How do you grip a surface crowded with arginines? Each ends in a charged group that favors water or a carboxylate, yet each also has a hydrocarbon stem to pack against. That was the problem posed by this site on an anti-anti-sigma factor from Mycobacteriaceae, where an arginine-rich helix runs into a loop.

The target sequence was: MIDVGTVRVFRPDPSAAHASQQCGRAVFSIRSLSPTLSVITASGEIDATNGRELGRYVERHTAPATQLIVDLSEVSFFGSQGFSALHYISVSCTRIDVDWVIVPSGEVRRLLRICDPQGELPFAEGVDSARARVDRVTRRRQPASWAG

The starting binder, a nanobody, was: QVQLQESGGGLVQPGGSLRLSCAASGFTISNDLMYWVRQAPEKGLEWVSTITSNRGVTYYKDSVKGRFTVSRDNAKNTLYLQMNSLKPEDAAQYYCAKEKIPQTPLDFGDPDSLYRGQGTQVTVSS

A model of the two together, with the target as the first chain:
Amino acid sequence: MIDVGTVRVFRPDPSAAHASQQCGRAVFSIRSLSPTLSVITASGEIDATNGRELGRYVERHTAPATQLIVDLSEVSFFGSQGFSALHYISVSCTRIDVDWVIVPSGEVRRLLRICDPQGELPFAEGVDSARARVDRVTRRRQPASWAG
Amino acid sequence: QVQLQESGGGLVQPGGSLRLSCAASGFTISNDLMYWVRQAPEKGLEWVSTITSNRGVTYYKDSVKGRFTVSRDNAKNTLYLQMNSLKPEDAAQYYCAKEKIPQTPLDFGDPDSLYRGQGTQVTVSS
């Protein structure tokens, strides 16, 4: 059967809200990938003027998701206050049982290598890999329930 | 240095109860996911229960739900497992544990993936 005239074209929901926020030389935004998984994206430069605001943005917009991807792949500068924000996010997510993964840019990865040499902060090379990684983190909560 | 020491095991009749304790040192138990795991003779490690970090959300293997309760005392840095209505199939060496490095899937068959103590034996005899 060939039926090209009645195929429903998939469209994004135009009413889905993005909480975009300009903060100094950076832009923060959020989108949902599923009812339980959100992606927070930061682009531009993360420095002493806006590092703390990245942490607050994540904290404000995480609920009701139980899984979070912090996408920093478009971050062109990432200073020590950016790393402090990631540590803050780690503590915050632990407190509310949100599992999370970072998608770094080259600049973010360079700082993680220096400041997190043991690899305590979770990261992945892209959003698809981050989704797989965050699912693995979540499965640690009930190992037998996924082991089928 | 992470150290875990289990105690409280023993011999009980079916339907009996035991309370296991796990004294932790070298880390703060409320900062990590903590597990109870068990091992019967000639079998691999089996997950029993999880308690999450600060909020303390608990999870249980289906076969022990309603009978076992995990808890902790953060002031004593000690984890507990209350086991009620014990069955012969619960007989095992019980360990408290935490992951050395987060891995997915979690591999309880590899003893080097976890920090754990020497364990405490639970024997259920009819």

All structures, and the direction of every change in binding, were computed predictions that no measurement confirmed. Numbering is sequential along each chain and follows no antibody scheme.

At the start, binder Glu99 formed a salt bridge with target Arg140, while the binder's framework Trp47 lay against target Gln142, Pro143 and Ala144. Each variant was built on the best design so far, which I'll call the working design, and compared with it.

Let's begin in CDR2 with p.Thr50Trp, which replaced a threonine hydrogen-bonded to the backbone of target Arg141. This was expected to reduce affinity. No reliable pose emerged, but a bulky indole probably could not fit where the small hydroxyl had bonded.

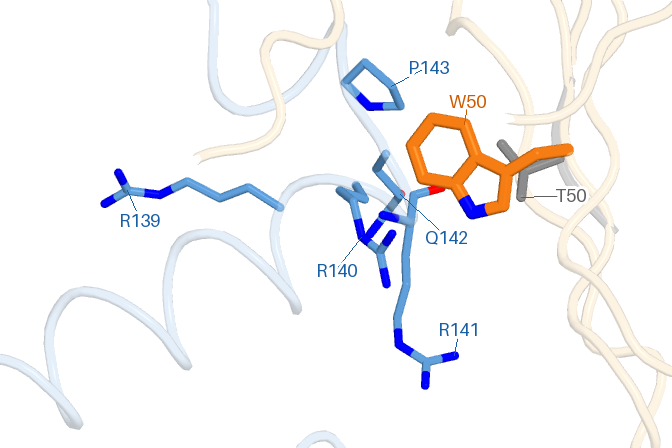
Binder p.Thr50Trp is overlaid on the earlier pose near target Arg139 to Pro143, with the old side chain gray, the new one orange and target residues blue. In every panel, a dashed line is a polar contact in that particular model; only those that persist from model to model count as bonds in the text.

Next came p.Tyr59Gln + p.Pro105Val. The CDR2 tyrosine had rested against target Arg141 and Gln142, while the CDR3 proline had no lasting contact. The pair was expected to reduce affinity. Its pose was uncertain, and either a lost ring or a loosened loop could have been responsible.

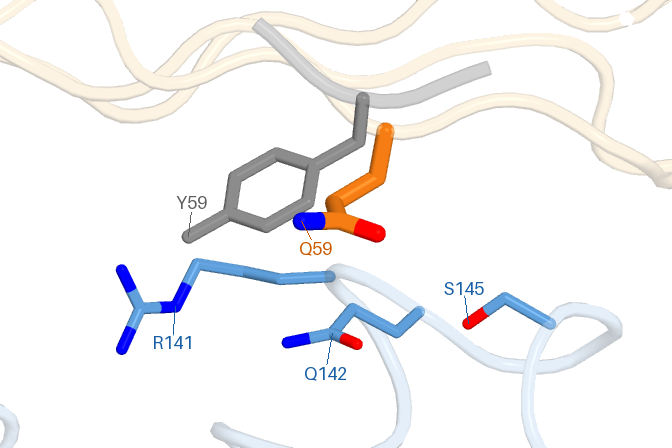
Binder p.Tyr59Gln appears with target Arg141, Gln142 and Ser145.

With p.Tyr59Ile, that same tyrosine was changed alone. The prediction was reduced affinity. New contacts could not be assigned, but hydrophobicity by itself seemed a poor substitute for a flat phenol ring.

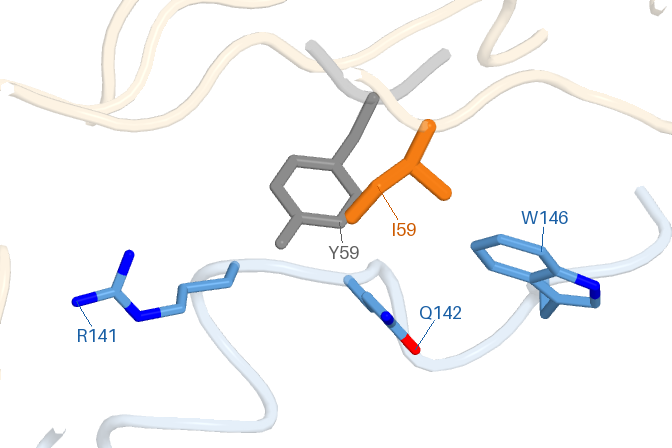
Binder p.Tyr59Ile appears with target Arg141, Gln142 and Trp146.

In CDR1, p.Tyr35Gln replaced a residue that hydrogen-bonded to the backbone of target Arg140 and leaned on Pro143. Reduced affinity was expected, and the complex was poorly defined. Glutamine can donate a hydrogen bond, but presumably lacked the reach and packing face.

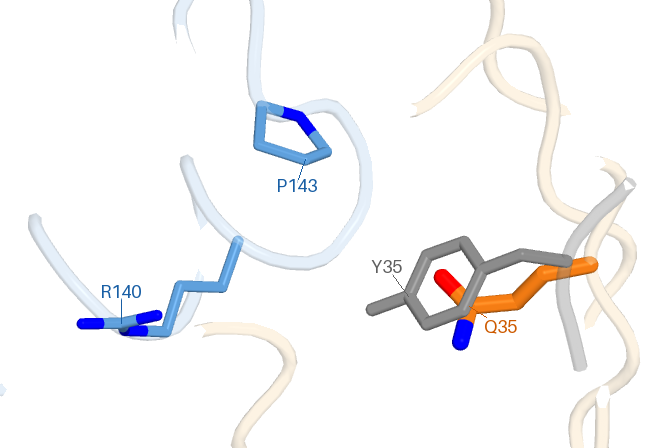
Binder p.Tyr35Gln is drawn with target Arg140 and Pro143.

What about p.Val57His, at a CDR2 valine that only grazed target Asp97? It was expected to reduce affinity. Without a dependable pose, I can only suggest that the larger, more polar ring suited this spot badly.

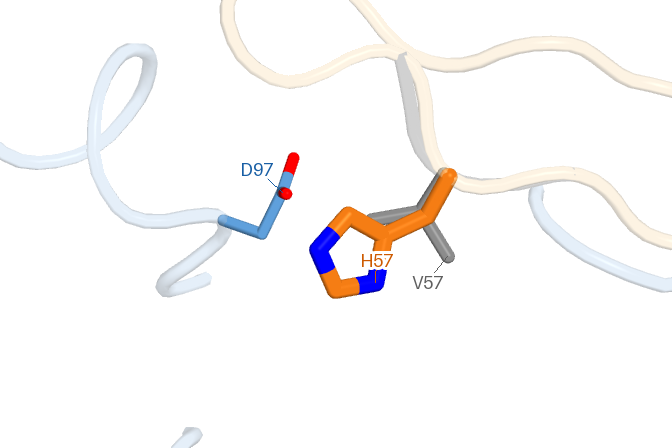
Binder p.Val57His is overlaid on the earlier pose beside target Asp97.

Nearby, p.Arg55Glu reversed the charge of an arginine that touched target Ile96 and formed a salt bridge with Asp97. The calculation pointed to reduced affinity. The geometry was unresolved, though losing the ion pair was a plausible cause, perhaps compounded by repulsion.

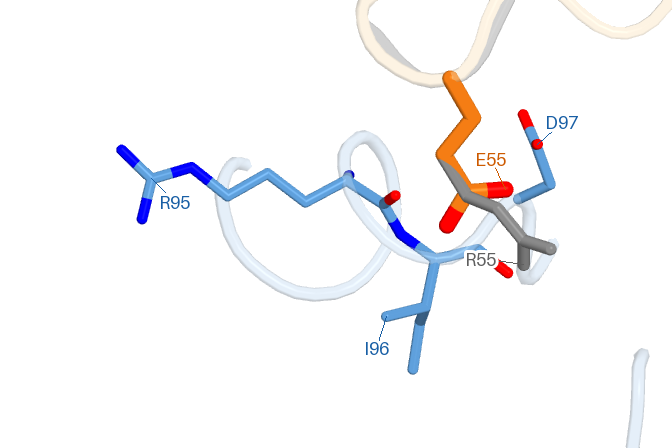
Binder p.Arg55Glu is overlaid on the earlier pose with target Arg95, Ile96 and Asp97.

The variant p.Arg55Ser + p.Tyr59Phe shortened that partner of target Asp97 and took the hydroxyl off the ring beside target Arg141 and Gln142. Together, the edits were expected to reduce affinity. No trustworthy pose resulted, and either missing polar group might have mattered.

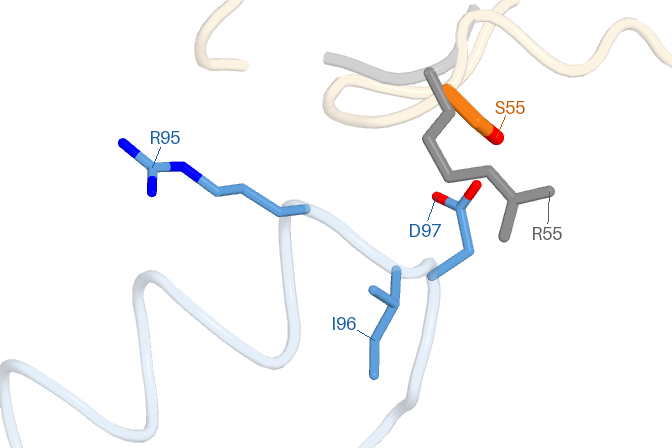
Binder p.Arg55Ser is overlaid on the earlier pose near target Arg95 to Asp97.

In CDR3, p.Thr104Phe replaced a threonine with no persistent target contact. Expected affinity was essentially unchanged, so the edit was not kept. The phenylalanine brushed target Arg133 and binder Gln103 settled against target Gly119, apparently with little net benefit.

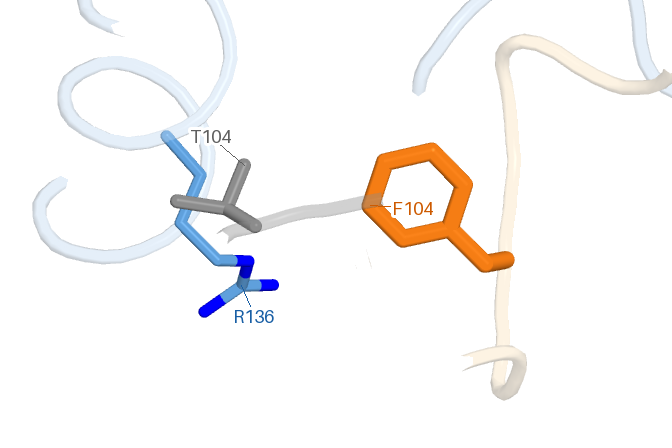
Binder p.Thr104Phe appears near target Arg136, with the old binder overlaid on the new pose.

Then p.Leu33Ala + p.Pro102Thr altered a CDR1 leucine packed against target Arg140 and a CDR3 proline that skimmed it. This variant was expected to reduce affinity and could not be placed reliably. It may have lost nonpolar cover for the arginine, loop stiffness, or both.

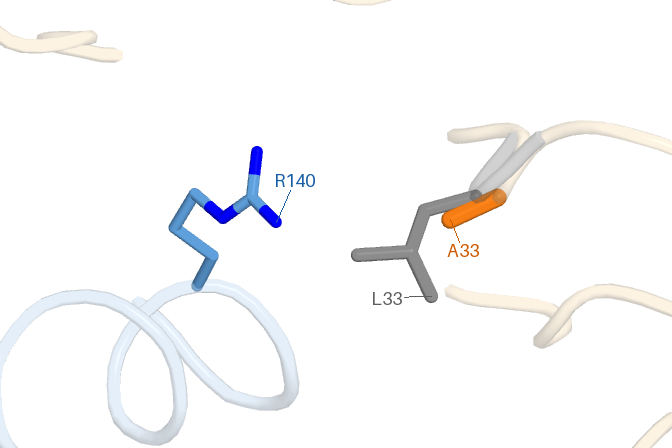
Binder p.Leu33Ala is overlaid on the earlier pose beside target Arg140.

Back in CDR2, p.Tyr59Lys exchanged the ring lying on target Arg141 and Gln142 for a flexible cation. Affinity was predicted to be reduced, with no clear pose. Loss of the ring was the likely cost, and positive charge near an arginine may have added to it.

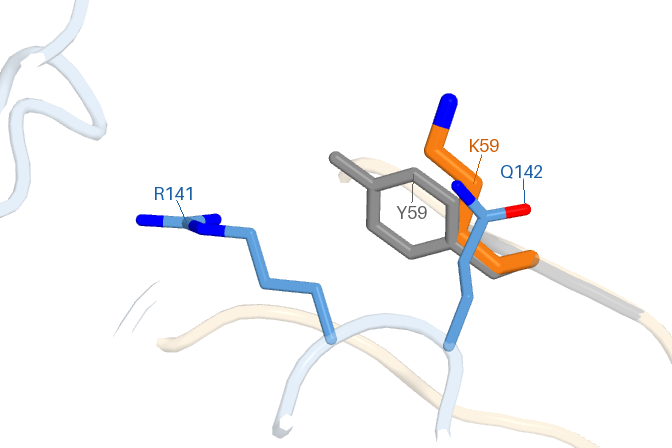
Binder p.Tyr59Lys is overlaid on the earlier pose with target Arg141 and Gln142.

The edit p.Tyr59Met offered those same target residues a flexible, uncharged chain. It was expected to reduce affinity. Its contacts were uncertain, but alongside isoleucine and lysine, it suggested a preference for tyrosine's shape or hydroxyl.

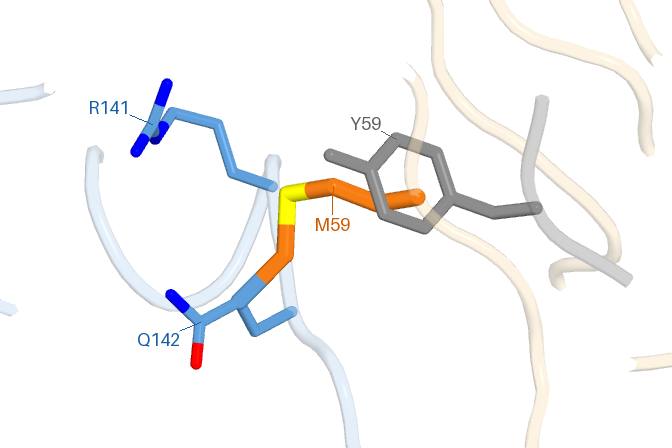
Binder p.Tyr59Met is drawn with target Arg141 and Gln142.

In p.Tyr59Val + p.Leu106Trp, that tyrosine shrank while a CDR3 leucine touching target Pro143 grew. The expectation was reduced affinity, and no convincing pose was found. Losing tyrosine could have sufficed, leaving the tryptophan's effect unknown.

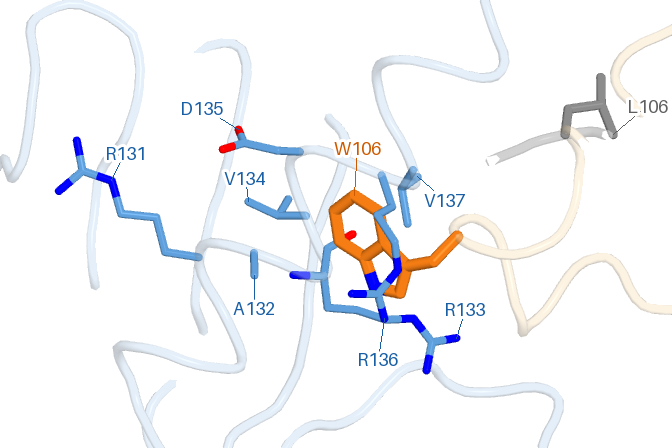
Binder p.Leu106Trp is overlaid on the earlier pose near target Arg131 to Val137.

Now consider p.Arg55Lys, which kept a positive charge where arginine had met target Ile96 and Asp97. This was expected to reduce affinity. The pose was indeterminate, but charge alone seemed insufficient, perhaps because lysine lacks arginine's broad hydrogen-bonding tip. The starting sequence remained the working design.

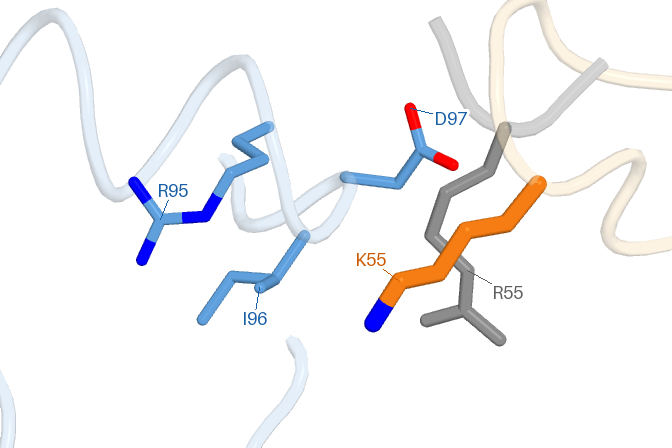
Binder p.Arg55Lys appears with target Arg95, Ile96 and Asp97.

With p.Ile29Phe, a CDR1 residue that had no stable target contact became aromatic. This was expected to enhance affinity, and the variant became the working design. The phenylalanine made no stable contact either, but the pose shifted: binder Ser53 lost its hydrogen bond to the backbone of target Thr94, and binder Asn54 left target Arg95. The contacts did not explain the gain, though the ring may have repacked CDR1 internally.

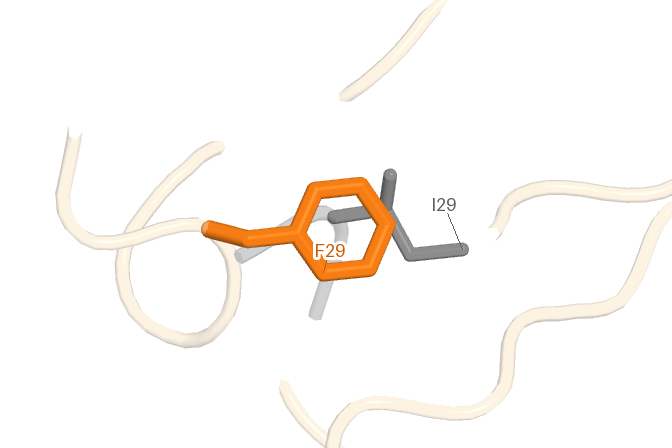
Binder p.Ile29Phe is shown with no target residue close enough to draw.

On this background came p.Thr104Phe + p.Leu106Phe. The threonine now lightly touched target Arg133 and Arg140, and the leucine had no regular partner. The pair was expected to reduce affinity sharply and was dropped. With no credible pose, crowding in CDR3 was only a guess, and neither edit could be singled out.

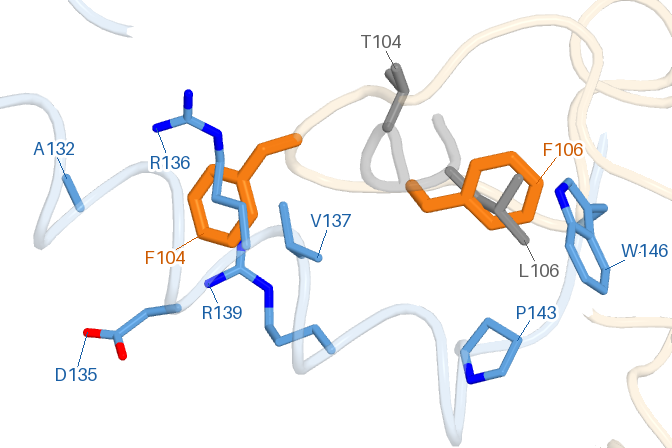
Binder p.Thr104Phe + p.Leu106Phe is overlaid on the earlier pose near target residues including Arg136, Arg139 and Pro143.

The variant p.Tyr35Lys + p.Ile101Leu changed the tyrosine engaging target Arg140 and Pro143, plus a CDR3 isoleucine grazing target Gln118 to Glu120. Greatly reduced affinity was predicted, so the working design stood. The arrangement was unclear, but the result fitted a need for that tyrosine, without excluding a cost from the leucine.

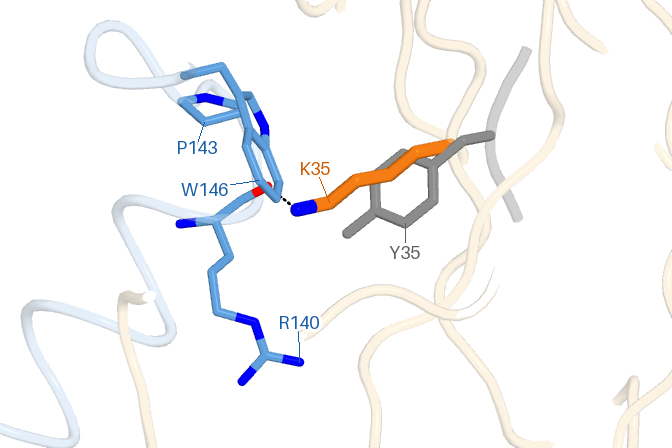
Binder p.Tyr35Lys is drawn with target Arg140, Pro143 and Trp146.

Further along CDR3, p.Phe108Leu replaced a ring resting on target Pro143. It was expected to enhance affinity and joined the working design. The leucine lay against target Ala147 instead. Binder Leu33 also reached target Arg141, binder Arg55 met target Arg95, and binder Gln103 hydrogen-bonded to target Arg140. A smaller side chain may have let the surrounding loops settle closer.

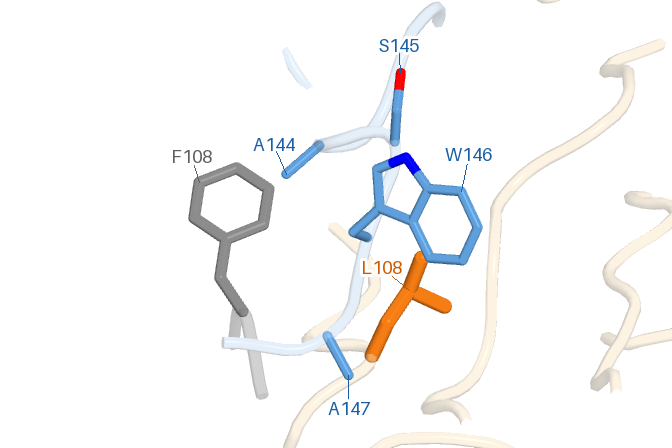
Binder p.Phe108Leu appears near target Ala144 to Ala147, with the old binder overlaid on the new pose.

Flanking that leucine, p.Asp107Asn + p.Gly109Asp replaced an aspartate with no sustained contact and a glycine that just reached target Ala147. Enhanced affinity was expected, and both edits were kept. Neither new residue held a target contact, but binder Pro102 now pressed on target Gly119, and binder Gln103 gained a backbone hydrogen bond with target Arg133. Binder Arg55 lost its packing on target Ile96 and its salt bridge to Asp97. The edits may jointly have reshaped CDR3.

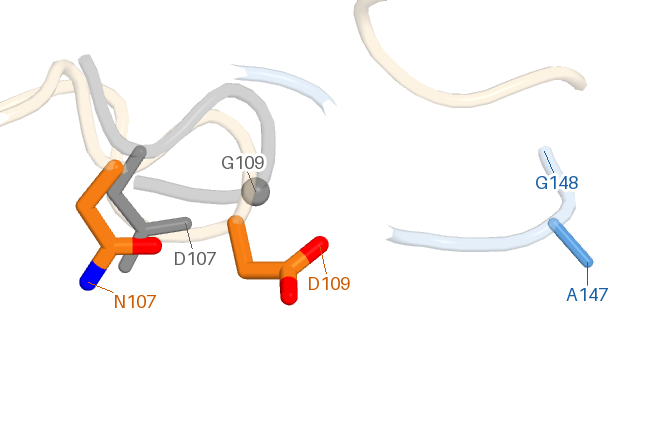
Binder p.Asp107Asn + p.Gly109Asp appears with target Ala147 and Gly148.

The best design overall thus carried p.Ile29Phe + p.Asp107Asn + p.Phe108Leu + p.Gly109Asp. Its interface was modelled with confidence, and the combination was expected to enhance affinity greatly over the start.

Its sequence was: QVQLQESGGGLVQPGGSLRLSCAASGFTFSNDLMYWVRQAPEKGLEWVSTITSNRGVTYYKDSVKGRFTVSRDNAKNTLYLQMNSLKPEDAAQYYCAKEKIPQTPLNLDDPDSLYRGQGTQVTVSS

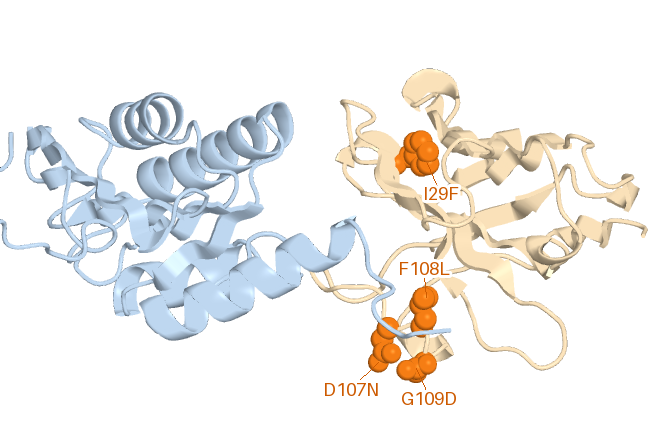
The whole final complex shows the target in pale blue and the binder in pale orange, with side chains that differ from the start as orange spheres.

So what did this target want? The predictions favored a grip centered on target Arg140 to Pro143. On the binder, that meant a carboxylate at Glu99, nonpolar packing from Leu33, Trp47 and Leu106, a small hydroxyl at Thr50, and tyrosines at 35 and 59 that both packed and hydrogen-bonded. Binder Pro102, Gln103 and Pro105 extended this grip to the target's loop around Glu120 and its helical arginines, while compact binder Val57 covered target Asp97.

The predictions also favored binder Phe29, Leu108 and the Asn107 and Asp109 pair, probably through loop shape. They disfavored replacing either tyrosine, adding bulk at 50 or 57, and putting phenylalanines at both 104 and 106. Binder Arg55 was preferred in the starting pose, but the best design did without its salt bridge and kept the one to target Arg140.